# Designing a minibinder against a strand edge and its neighbouring helix

The edge of a β-strand poses a mixed chemical problem. Its backbone amides and carbonyls need hydrogen-bond partners once water is displaced, while the side chains around it may be oily, polar or charged. The target here, an AsnC family transcriptional regulator from Cupriavidus, presented such an edge beside a helix. Nothing was tested at the bench: all structures and effects on binding were computed predictions.

Target sequence: MPLPTLQLALRLDRADVFGSLEWVLASARRTGLALRQLQVDSERGHMVNLCCEAPAADLLHLFVRRVGYGVEVEVVDAEFSDDVDMLLVGCVEVEAEAAHA

Starting minibinder, 70 residues: SNGTVTFIEPVGTDSKSPISLIKKFLKIIEPIVKKKGKTLTIIFIFSDDPNAKELSEDEMEKKVEETLNN

A model of the two together, with the target as the first chain:
């Protein structure tokens, strides 16, 4: 069975992109995640994409929650490998009911 | 972006931290990108492949400059 993974898109504060990224990566390490891929795009400002791996999916969710408390980091998108099929089915039904009848 | 550079870095069971590697790479790349006035997409892939080799700082600089020049 493949380990749980997280695809995470972040917007970092333009004033300190490097320091914000360092904080995010330190948080990932302290949470016990393995960083598998990092994409940085200098033209799109402070947008980064991470691929992280963990021995348990709960660690990925904890990491996203911790990053969400970050003062100079915004979570743009988070896709969890263990939740994709189950969340997609549930999210579609919930989003449709909430969006208007 | 004006180009895409991919770095494949070894990740093992040892104590070496990927954060310190990424910090080192970004410090090398940032001044080159700013000096050229161009954009770059940088992808780090952290590989378990035992044959993966870490590039030296000079090799990284050369690869980035070559990408931004053509």
């Amino acid at each position: 069975m493949p380990l749980p993974t997280l695809q995470l898109a972040l917007r970092l504060d333009r004033a300190d992109v490097f320091g914000s990224l360092e904080w995010v990566l330190a948080s990932a390490r302290r949470t016990g995640l393995a960083l598998r891929q990092l994409q940085v795009d200098s033209e799109r400002g402070h947008m980064v994409n991470l691929c992280c791996e963990a021995p348990a999916a709960d660690l990925l969710h904890l990491f996203v929650r911790r990053v969400g408390y970050g003062v100079e980091v915004e979570v743009v998108d988070a896709e969890f490998s263990d939740d994709v099929d189950m969340l997609l089915v549930g999210c579609v039904e919930v989003e449709a009911e909430a969006a208007h009848a | 972006s004006n180009g895409t550079v991919t770095f494949i870095e070894p990740v093992g069971t040892d104590s070496k931290s990927p954060i310190s590697l990424i910090k080192k790479f970004l410090k090398i790349i940032e001044p080159i990108v700013k000096k050229k006035g161009k954009t770059l997409t940088i992808i780090f892939i952290f590989s378990d492949d035992p044959n993966a080799k870490e590039l030296s700082e000079d090799e990284m600089e050369k690869k980035v400059e070559e990408t931004l020049n053509n």

In the starting model, the binder's second strand paired with the target strand running from Leu35 to Asp41, and its first helix lay against the target helix carrying Phe18, Glu22 and Leu25. Each round edited the best design so far, called the parent, and was judged against it.

## Round 1: I42K

I42K was predicted to diminish binding sharply. The binder's Ile42, in the second strand, had paired its backbone with that of target Val40, but the variant could not be placed reliably. Lysine has the same backbone groups, so the likely problem was a long, charged side chain in nonpolar surroundings. The parent stayed.

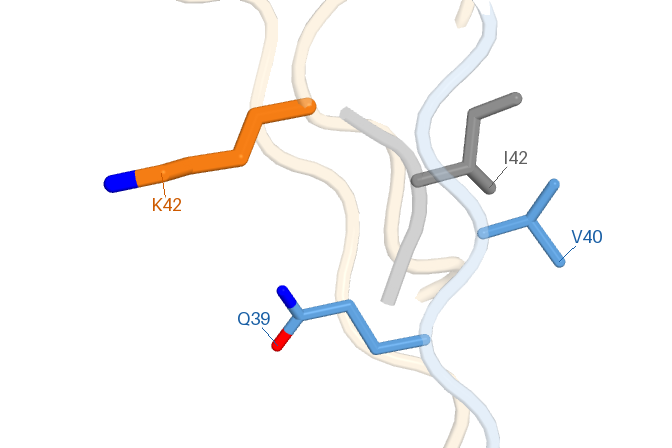
I42K laid onto the parent's pose, with the old side chain gray, the new one orange, and target Gln39 and Val40 blue. Throughout, dashed lines are the polar contacts of just the one model drawn; only those that persist from model to model count as bonds in the text.

## Round 2: V33K + T39S

V33K + T39S was predicted to boost binding and became the parent. On the binder's helix, Lys33 only grazed target Ser42, as valine had. In the following loop, Ser39 preserved threonine's hydrogen bond and packing with target Glu43.

The contact changes lay elsewhere: binder Pro18, Ile22 and Ile29 gained packing against target Leu25, Phe18 and Ser42, respectively, while binder Lys23 lost its salt bridge to target Glu22. The helix may have settled more snugly, though neither edit could be credited alone.

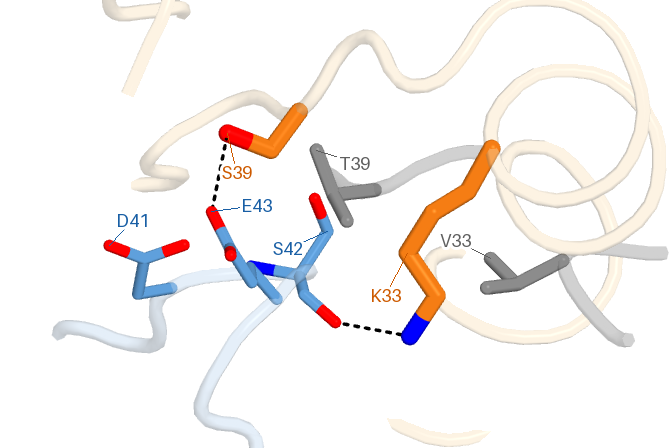
V33K + T39S beside target Asp41, Ser42 and Glu43.

## Round 3: L26Q + L40E + D48A

L26Q + L40E + D48A was predicted to diminish binding greatly and was dropped. In the parent, helix residue Leu26 had rested against target Phe18, loop residue Leu40 had made backbone hydrogen bonds with target Ser42, and Asp48 had formed a salt bridge with target Arg36. No dependable complex emerged. Either making the leucines polar or removing the charge pair could have been responsible.

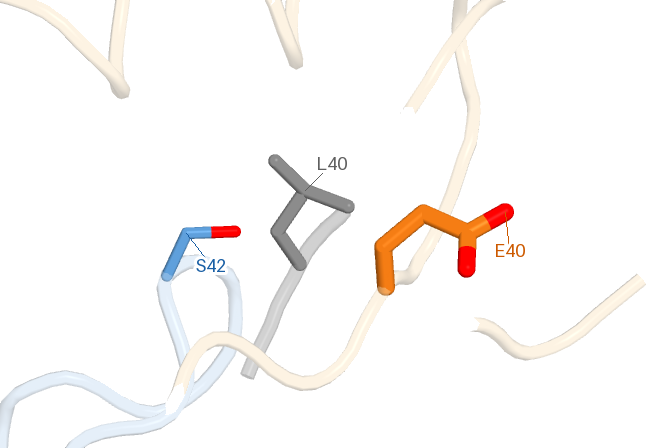
L40E overlaid on the parent's pose near target Ser42.

## Round 4: V11E + F44H + D48G

V11E + F44H + D48G was rejected, being predicted to diminish binding steeply. The binder's Phe44 had met target Leu38 through both backbone and side chain, while its loop residues Val11 and Asp48 had respectively brushed and ion-paired with target Arg36. The variant's placement was uncertain. Histidine, being more polar than phenylalanine, may have suited the leucine poorly, but the salt bridge was removed too.

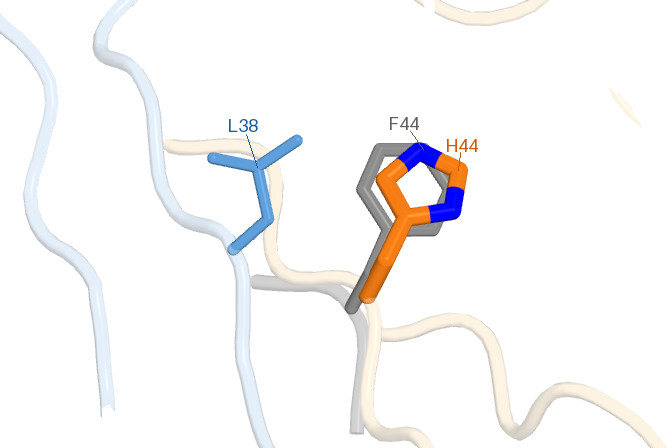
F44H next to target Leu38.

## Round 5: V11F + I45T

V11F + I45T was predicted to diminish binding, so the parent stood. The binder's new Phe11 lay against target Ala34 and Arg36, where valine had hardly reached. On its strand, Thr45 skimmed target Arg36 and Gln37 much as isoleucine had. Farther off, binder Ile29 lost contact with target Ser42. Added packing at one spot did not guarantee a better design.

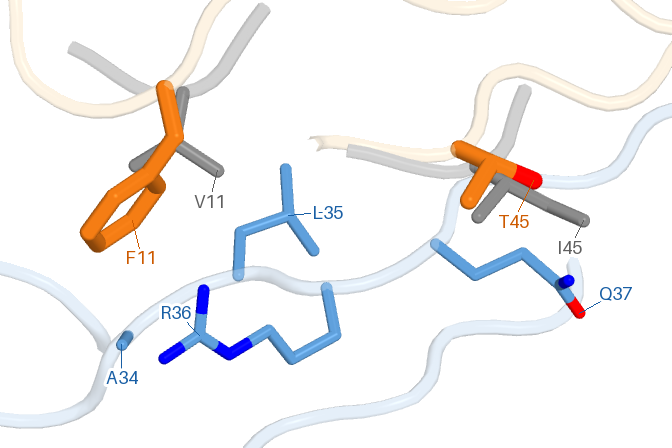
V11F + I45T with target Ala34, Leu35, Arg36 and Gln37.

## Round 6: L40R + F44I + F46E

Together, L40R + F44I + F46E were predicted to diminish binding severely, and none was kept. These binder positions had paired with the backbones of target Ser42, Leu38 and Arg36, and the binder's Phe46 ring had covered target Leu35 through Gln37. No convincing arrangement remained. Replacing nonpolar side chains with charges at both ends of the pairing plausibly unsettled it.

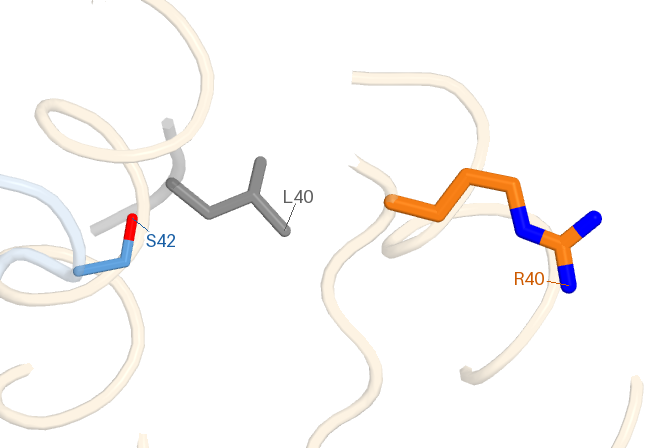
L40R superimposed on the parent's pose beside target Ser42.

## Round 7: I19N + K23F + L40D

I19N + K23F + L40D was predicted to diminish binding by a wide margin and was discarded. On the parent's helix, Ile19 had leaned against target Glu22 and Lys23 had just reached target Phe18; in its loop, Leu40 had bonded to target Ser42. Without a trustworthy model of the variant, the cause stayed open, although a charge at binder position 40 was again a suspect.

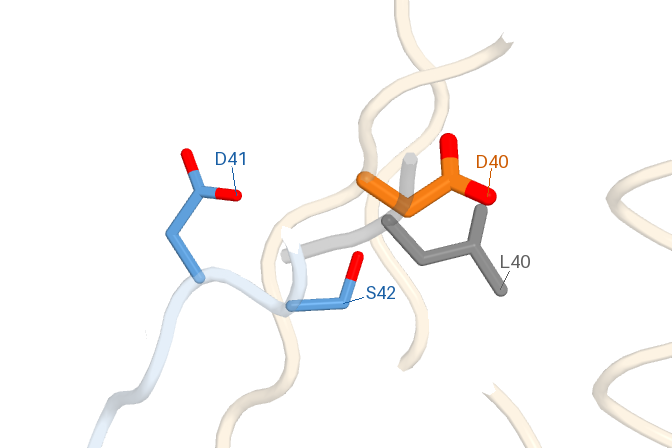
L40D laid onto the parent's pose near target Asp41 and Ser42.

## Round 8: L40F + I42A + F46V

L40F + I42A + F46V was predicted to diminish binding and was not adopted. The backbone hydrogen bonds to target Ser42, Val40 and Arg36 all survived. However, binder Ala42 lost isoleucine's packing against target Val40, and binder Val46 reached target Leu35 and Arg36 but no longer Gln37. This suggested that strand pairing needed support from side chains large enough to cover their neighbours.

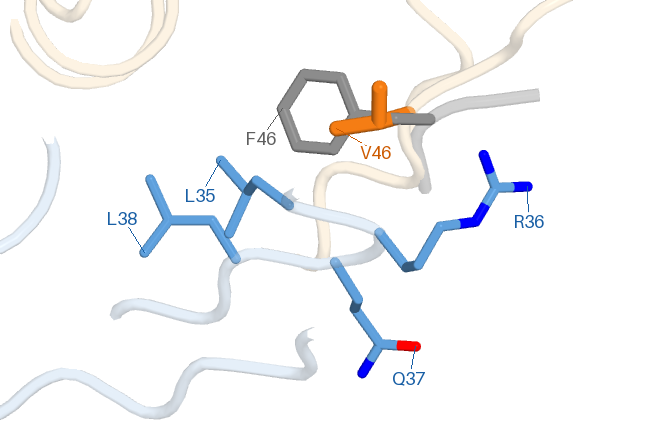
F46V against target Leu35, Arg36, Gln37 and Leu38.

## Round 9: F25A + L40F + I43A

F25A + L40F + I43A left the parent in place, as it was predicted to diminish binding. Binder position 25, in the helix, had no persistent target contact before or after, and Phe40 retained the backbone bonds to target Ser42. Binder Ala43 still met target Gln39 but gave up Gln37, which binder Ile45 picked up. Binder Pro18 also came away from target Leu25, perhaps because removing the ring at position 25 loosened the helix.

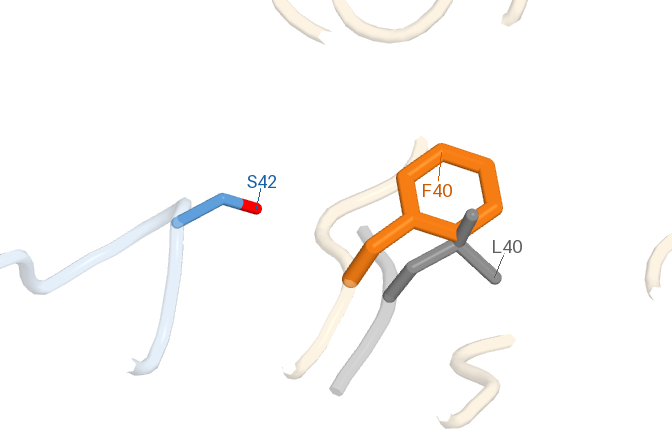
L40F beside target Ser42.

## Round 10: F44N + F46N

F44N + F46N was predicted to diminish binding drastically and was set aside. The parent's rings had covered the target strand from Leu35 to Leu38; with asparagines, the binder found no reliable position. Small amides bury less nonpolar surface and are costly to strip of water, so at least one ring probably mattered a great deal.

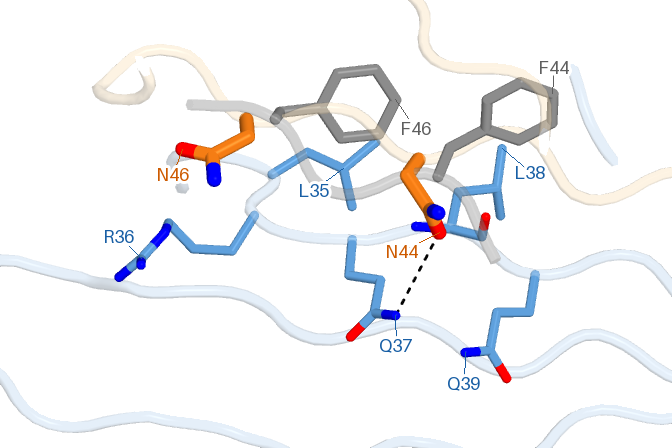
F44N + F46N along the target strand from Leu35 to Gln39.

## Round 11: L40T + F46Q

L40T + F46Q was predicted to diminish binding heavily and went no further. Binder Leu40 and Phe46 had held opposite ends of the pairing, at target Ser42 and Arg36, and the variant gave no credible complex. Both replacements were neutral, suggesting that trading nonpolar bulk for polar groups was harmful even without a charge.

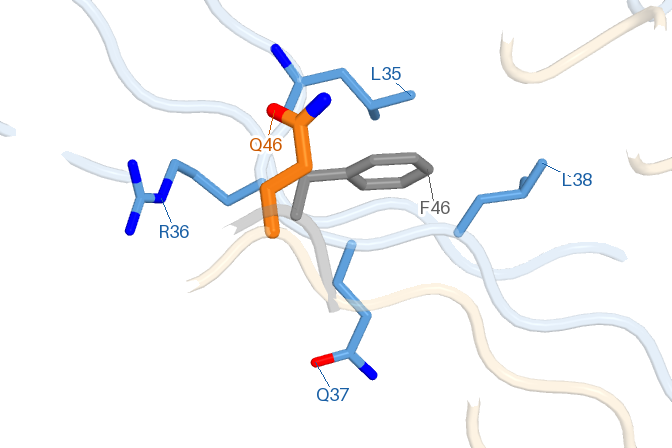
F46Q near target Leu35, Arg36, Gln37 and Leu38.

## Round 12: G12D + I42V + I43T

G12D + I42V + I43T was predicted to boost binding, and all three edits entered the parent. Binder Val42 kept both the backbone bond and the packing with target Val40, unlike the earlier alanine. Binder Thr43 exchanged packing against target Gln37 and Gln39 for a hydrogen bond to Gln39, a natural match of hydroxyl and amide, while binder Ile45 took up contact with Gln37. In the binder's loop, Asp12 made glancing contact with target Arg29, where glycine had made no lasting contact. The new hydrogen bond may have helped, but no variant isolated it.

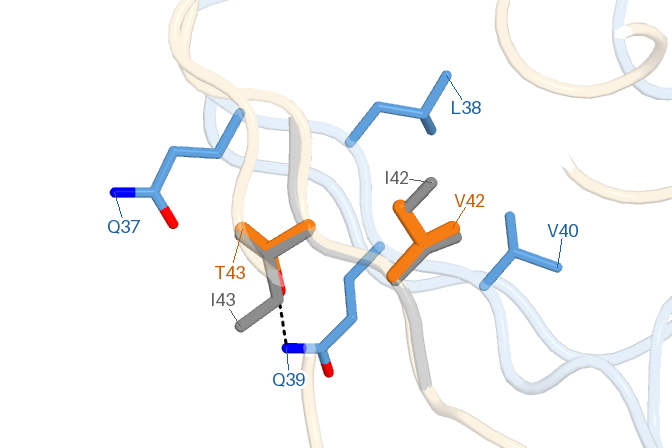
I42V + I43T opposite target Gln37, Leu38, Gln39 and Val40.

## Round 13: L26A

L26A alone was predicted to diminish binding greatly, so leucine stayed. Binder Leu26 had lain against target Ser42 in this parent, whereas Ala26 met target Phe18. Contacts changed along the helix: binder Ile19 left target Phe18 and Leu21, binder Pro18 left target Leu35, and binder Leu21 and Ile22 found new partners. Leucine's bulk apparently helped set how the whole helix sat.

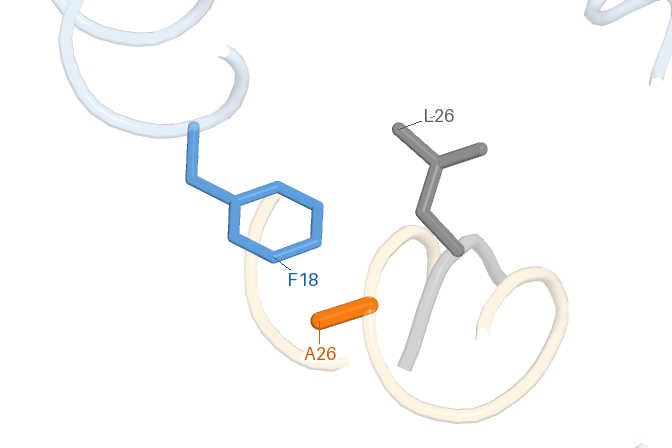
L26A near target Phe18, with the parent laid onto the variant's pose.

## Round 14: S39N + F44I

S39N + F44I was predicted to diminish binding sharply and was abandoned. Binder Asn39 hydrogen-bonded to and nestled against target Glu43, which serine had only brushed in this parent. Binder Ile44 preserved the backbone bond to target Leu38. Yet binder Phe25 and Leu26 lost target Ser42, and binder Val42 lost its packing with target Val40. The Phe44 ring may have supported these contacts from within the binder, though the two edits were not separated.

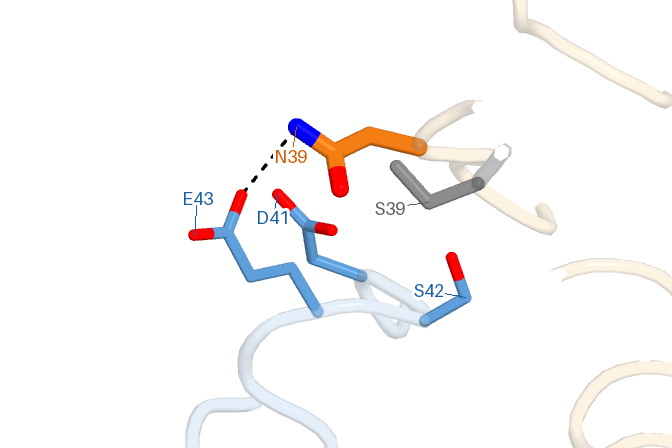
S39N beside target Asp41, Ser42 and Glu43.

## Round 15: D12L + F25I + L40F

D12L + F25I + L40F was predicted to diminish binding steeply, leaving the parent unchanged. Binder position 12 moved its faint contact from target Arg29 to Leu35, and position 25 switched from target Ser42 to Val40. Binder Phe40 added packing to its bonds with target Ser42. Meanwhile, binder Pro18 and Ile19 lost the same partners as under L26A, hinting at a similar displacement of the helix.

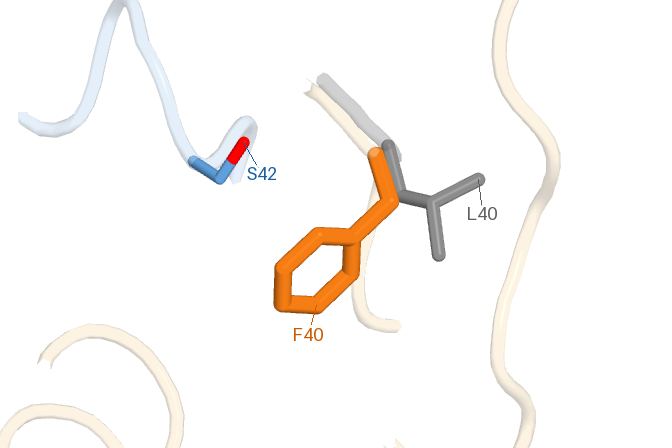
L40F next to target Ser42.

## Round 16: S1K + T41L

S1K + T41L was predicted to diminish binding severely and was not retained. The binder's first residue made no sustained target contact in either form. On its strand, Leu41 kept threonine's contact with target Gln39 and added Asp41, while binder Ile19 lost target Leu21 and Leu25. Leucine may have crowded polar groups it could not hydrogen-bond to, but the local contacts did not explain so large an effect.

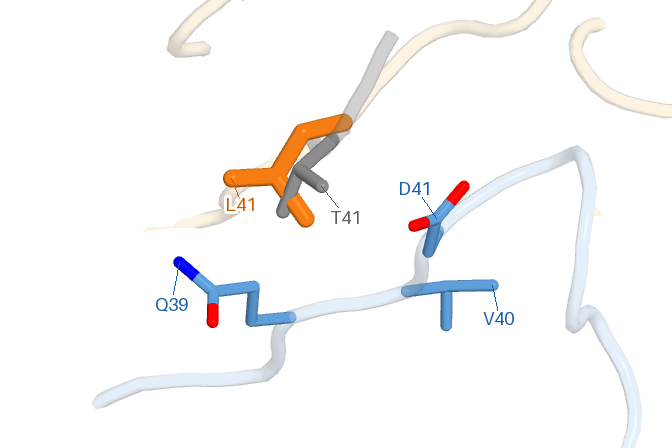
T41L across from target Gln39, Val40 and Asp41.

## Round 17: T41D + T43Y + I45Q

T41D + T43Y + I45Q was predicted to diminish binding and was passed over. The binder's new Asp41 left target Gln39 and sat close to the target's own Asp41, probably causing repulsion. Binder Tyr43 lay against target Gln37 and Gln39 without threonine's hydrogen bond, while binder Gln45 maintained contact with target Gln37. Both the like charges and the missing bond could have contributed.

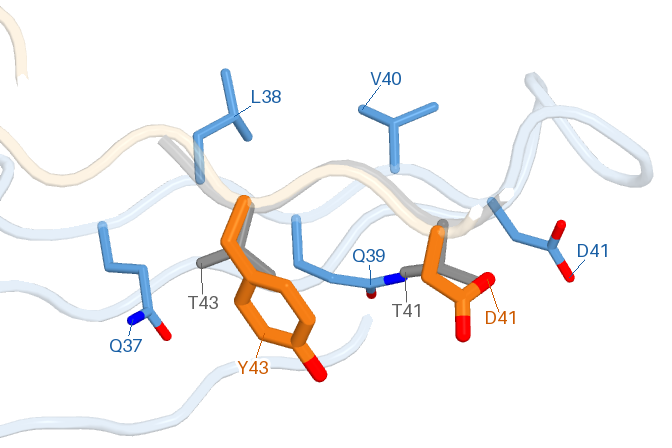
T41D + T43Y along the target strand from Gln37 to Asp41.

## Round 18: F25R + L26T

F25R + L26T was predicted to diminish binding drastically, and the parent was kept. Both binder helix residues had pressed against target Ser42, and the variant could not be positioned with confidence. As with earlier replacements at these positions, losing large nonpolar side chains may have deprived the helix of support.

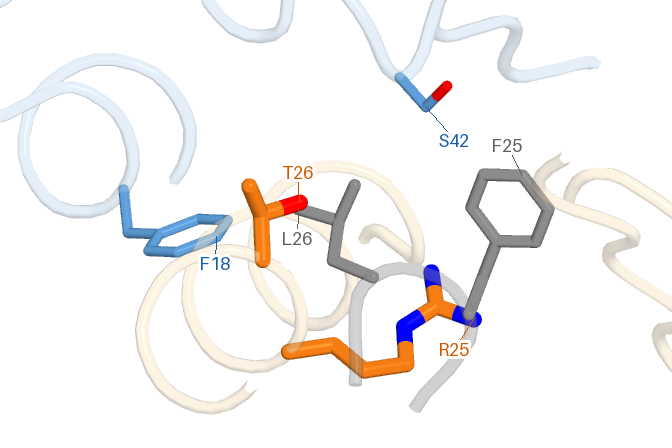
F25R + L26T overlaid on the parent's pose near target Phe18 and Ser42.

## Round 19: P18I

P18I was predicted to boost binding and was carried forward. Early in the binder's helix, Pro18 had contacted target Leu25 and Leu35; Ile18 retained only Leu25. Elsewhere, binder Thr13 gained a backbone hydrogen bond to target Arg29, and binder Thr41 and Thr43 gained packing with target Asp41 and Gln37, while binder Ile19, Ile22 and Ile45 lost some packing. Isoleucine restores the backbone NH that proline lacks, so the benefit may have come from reshaping the helix's start and the preceding loop.

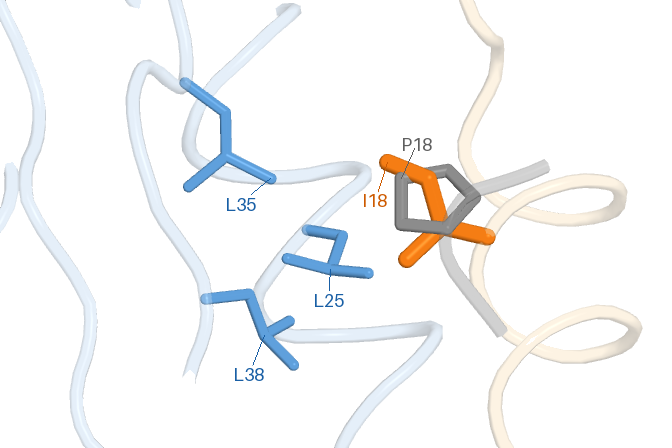
P18I with target Leu25, Leu35 and Leu38.

## What this target wants from a binder

The best design came from round 19 and carried G12D + P18I + V33K + T39S + I42V + I43T. Together, these edits were predicted to boost binding greatly over the start, and the interface was modelled with confidence.

Final sequence: SNGTVTFIEPVDTDSKSIISLIKKFLKIIEPIKKKKGKSLTVTFIFSDDPNAKELSEDEMEKKVEETLNN

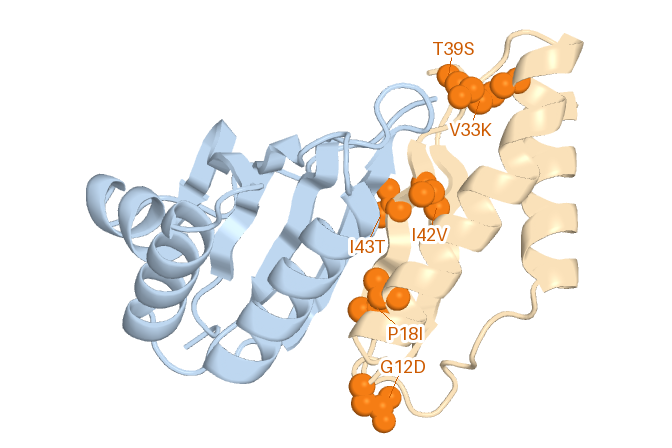
The final complex, with the target pale blue, the binder pale orange and side chains that differ from the start as orange spheres.

The predictions favored backbone pairing of binder positions 40, 42, 44 and 46 with target Ser42, Val40, Leu38 and Arg36, backed by nonpolar side chains: leucine at 40, valine or isoleucine at 42, and phenylalanine at 44 and 46. Between them, small, neutral threonines at binder positions 41 and 43 suited the target's polar row of Gln37, Gln39 and Asp41.

On the binder's helix, the favored design used Ile18, Ile19 and Ile22 to cover target Phe18, Leu21, Leu25, Leu38 and Val40, with bulky Phe25 and Leu26 alongside at target Ser42. Binder Lys16 and Lys33 flanked this patch with modelled salt bridges to target Glu22 and Glu43.

The clearest things to avoid, each tested alone, were lysine at binder position 42 and alanine at 26. Combined edits also argued, less directly, against polar or charged residues at binder positions 40, 44 and 46, against removing the rings at 25, 44 and 46, and against placing leucine or an acid opposite target Asp41.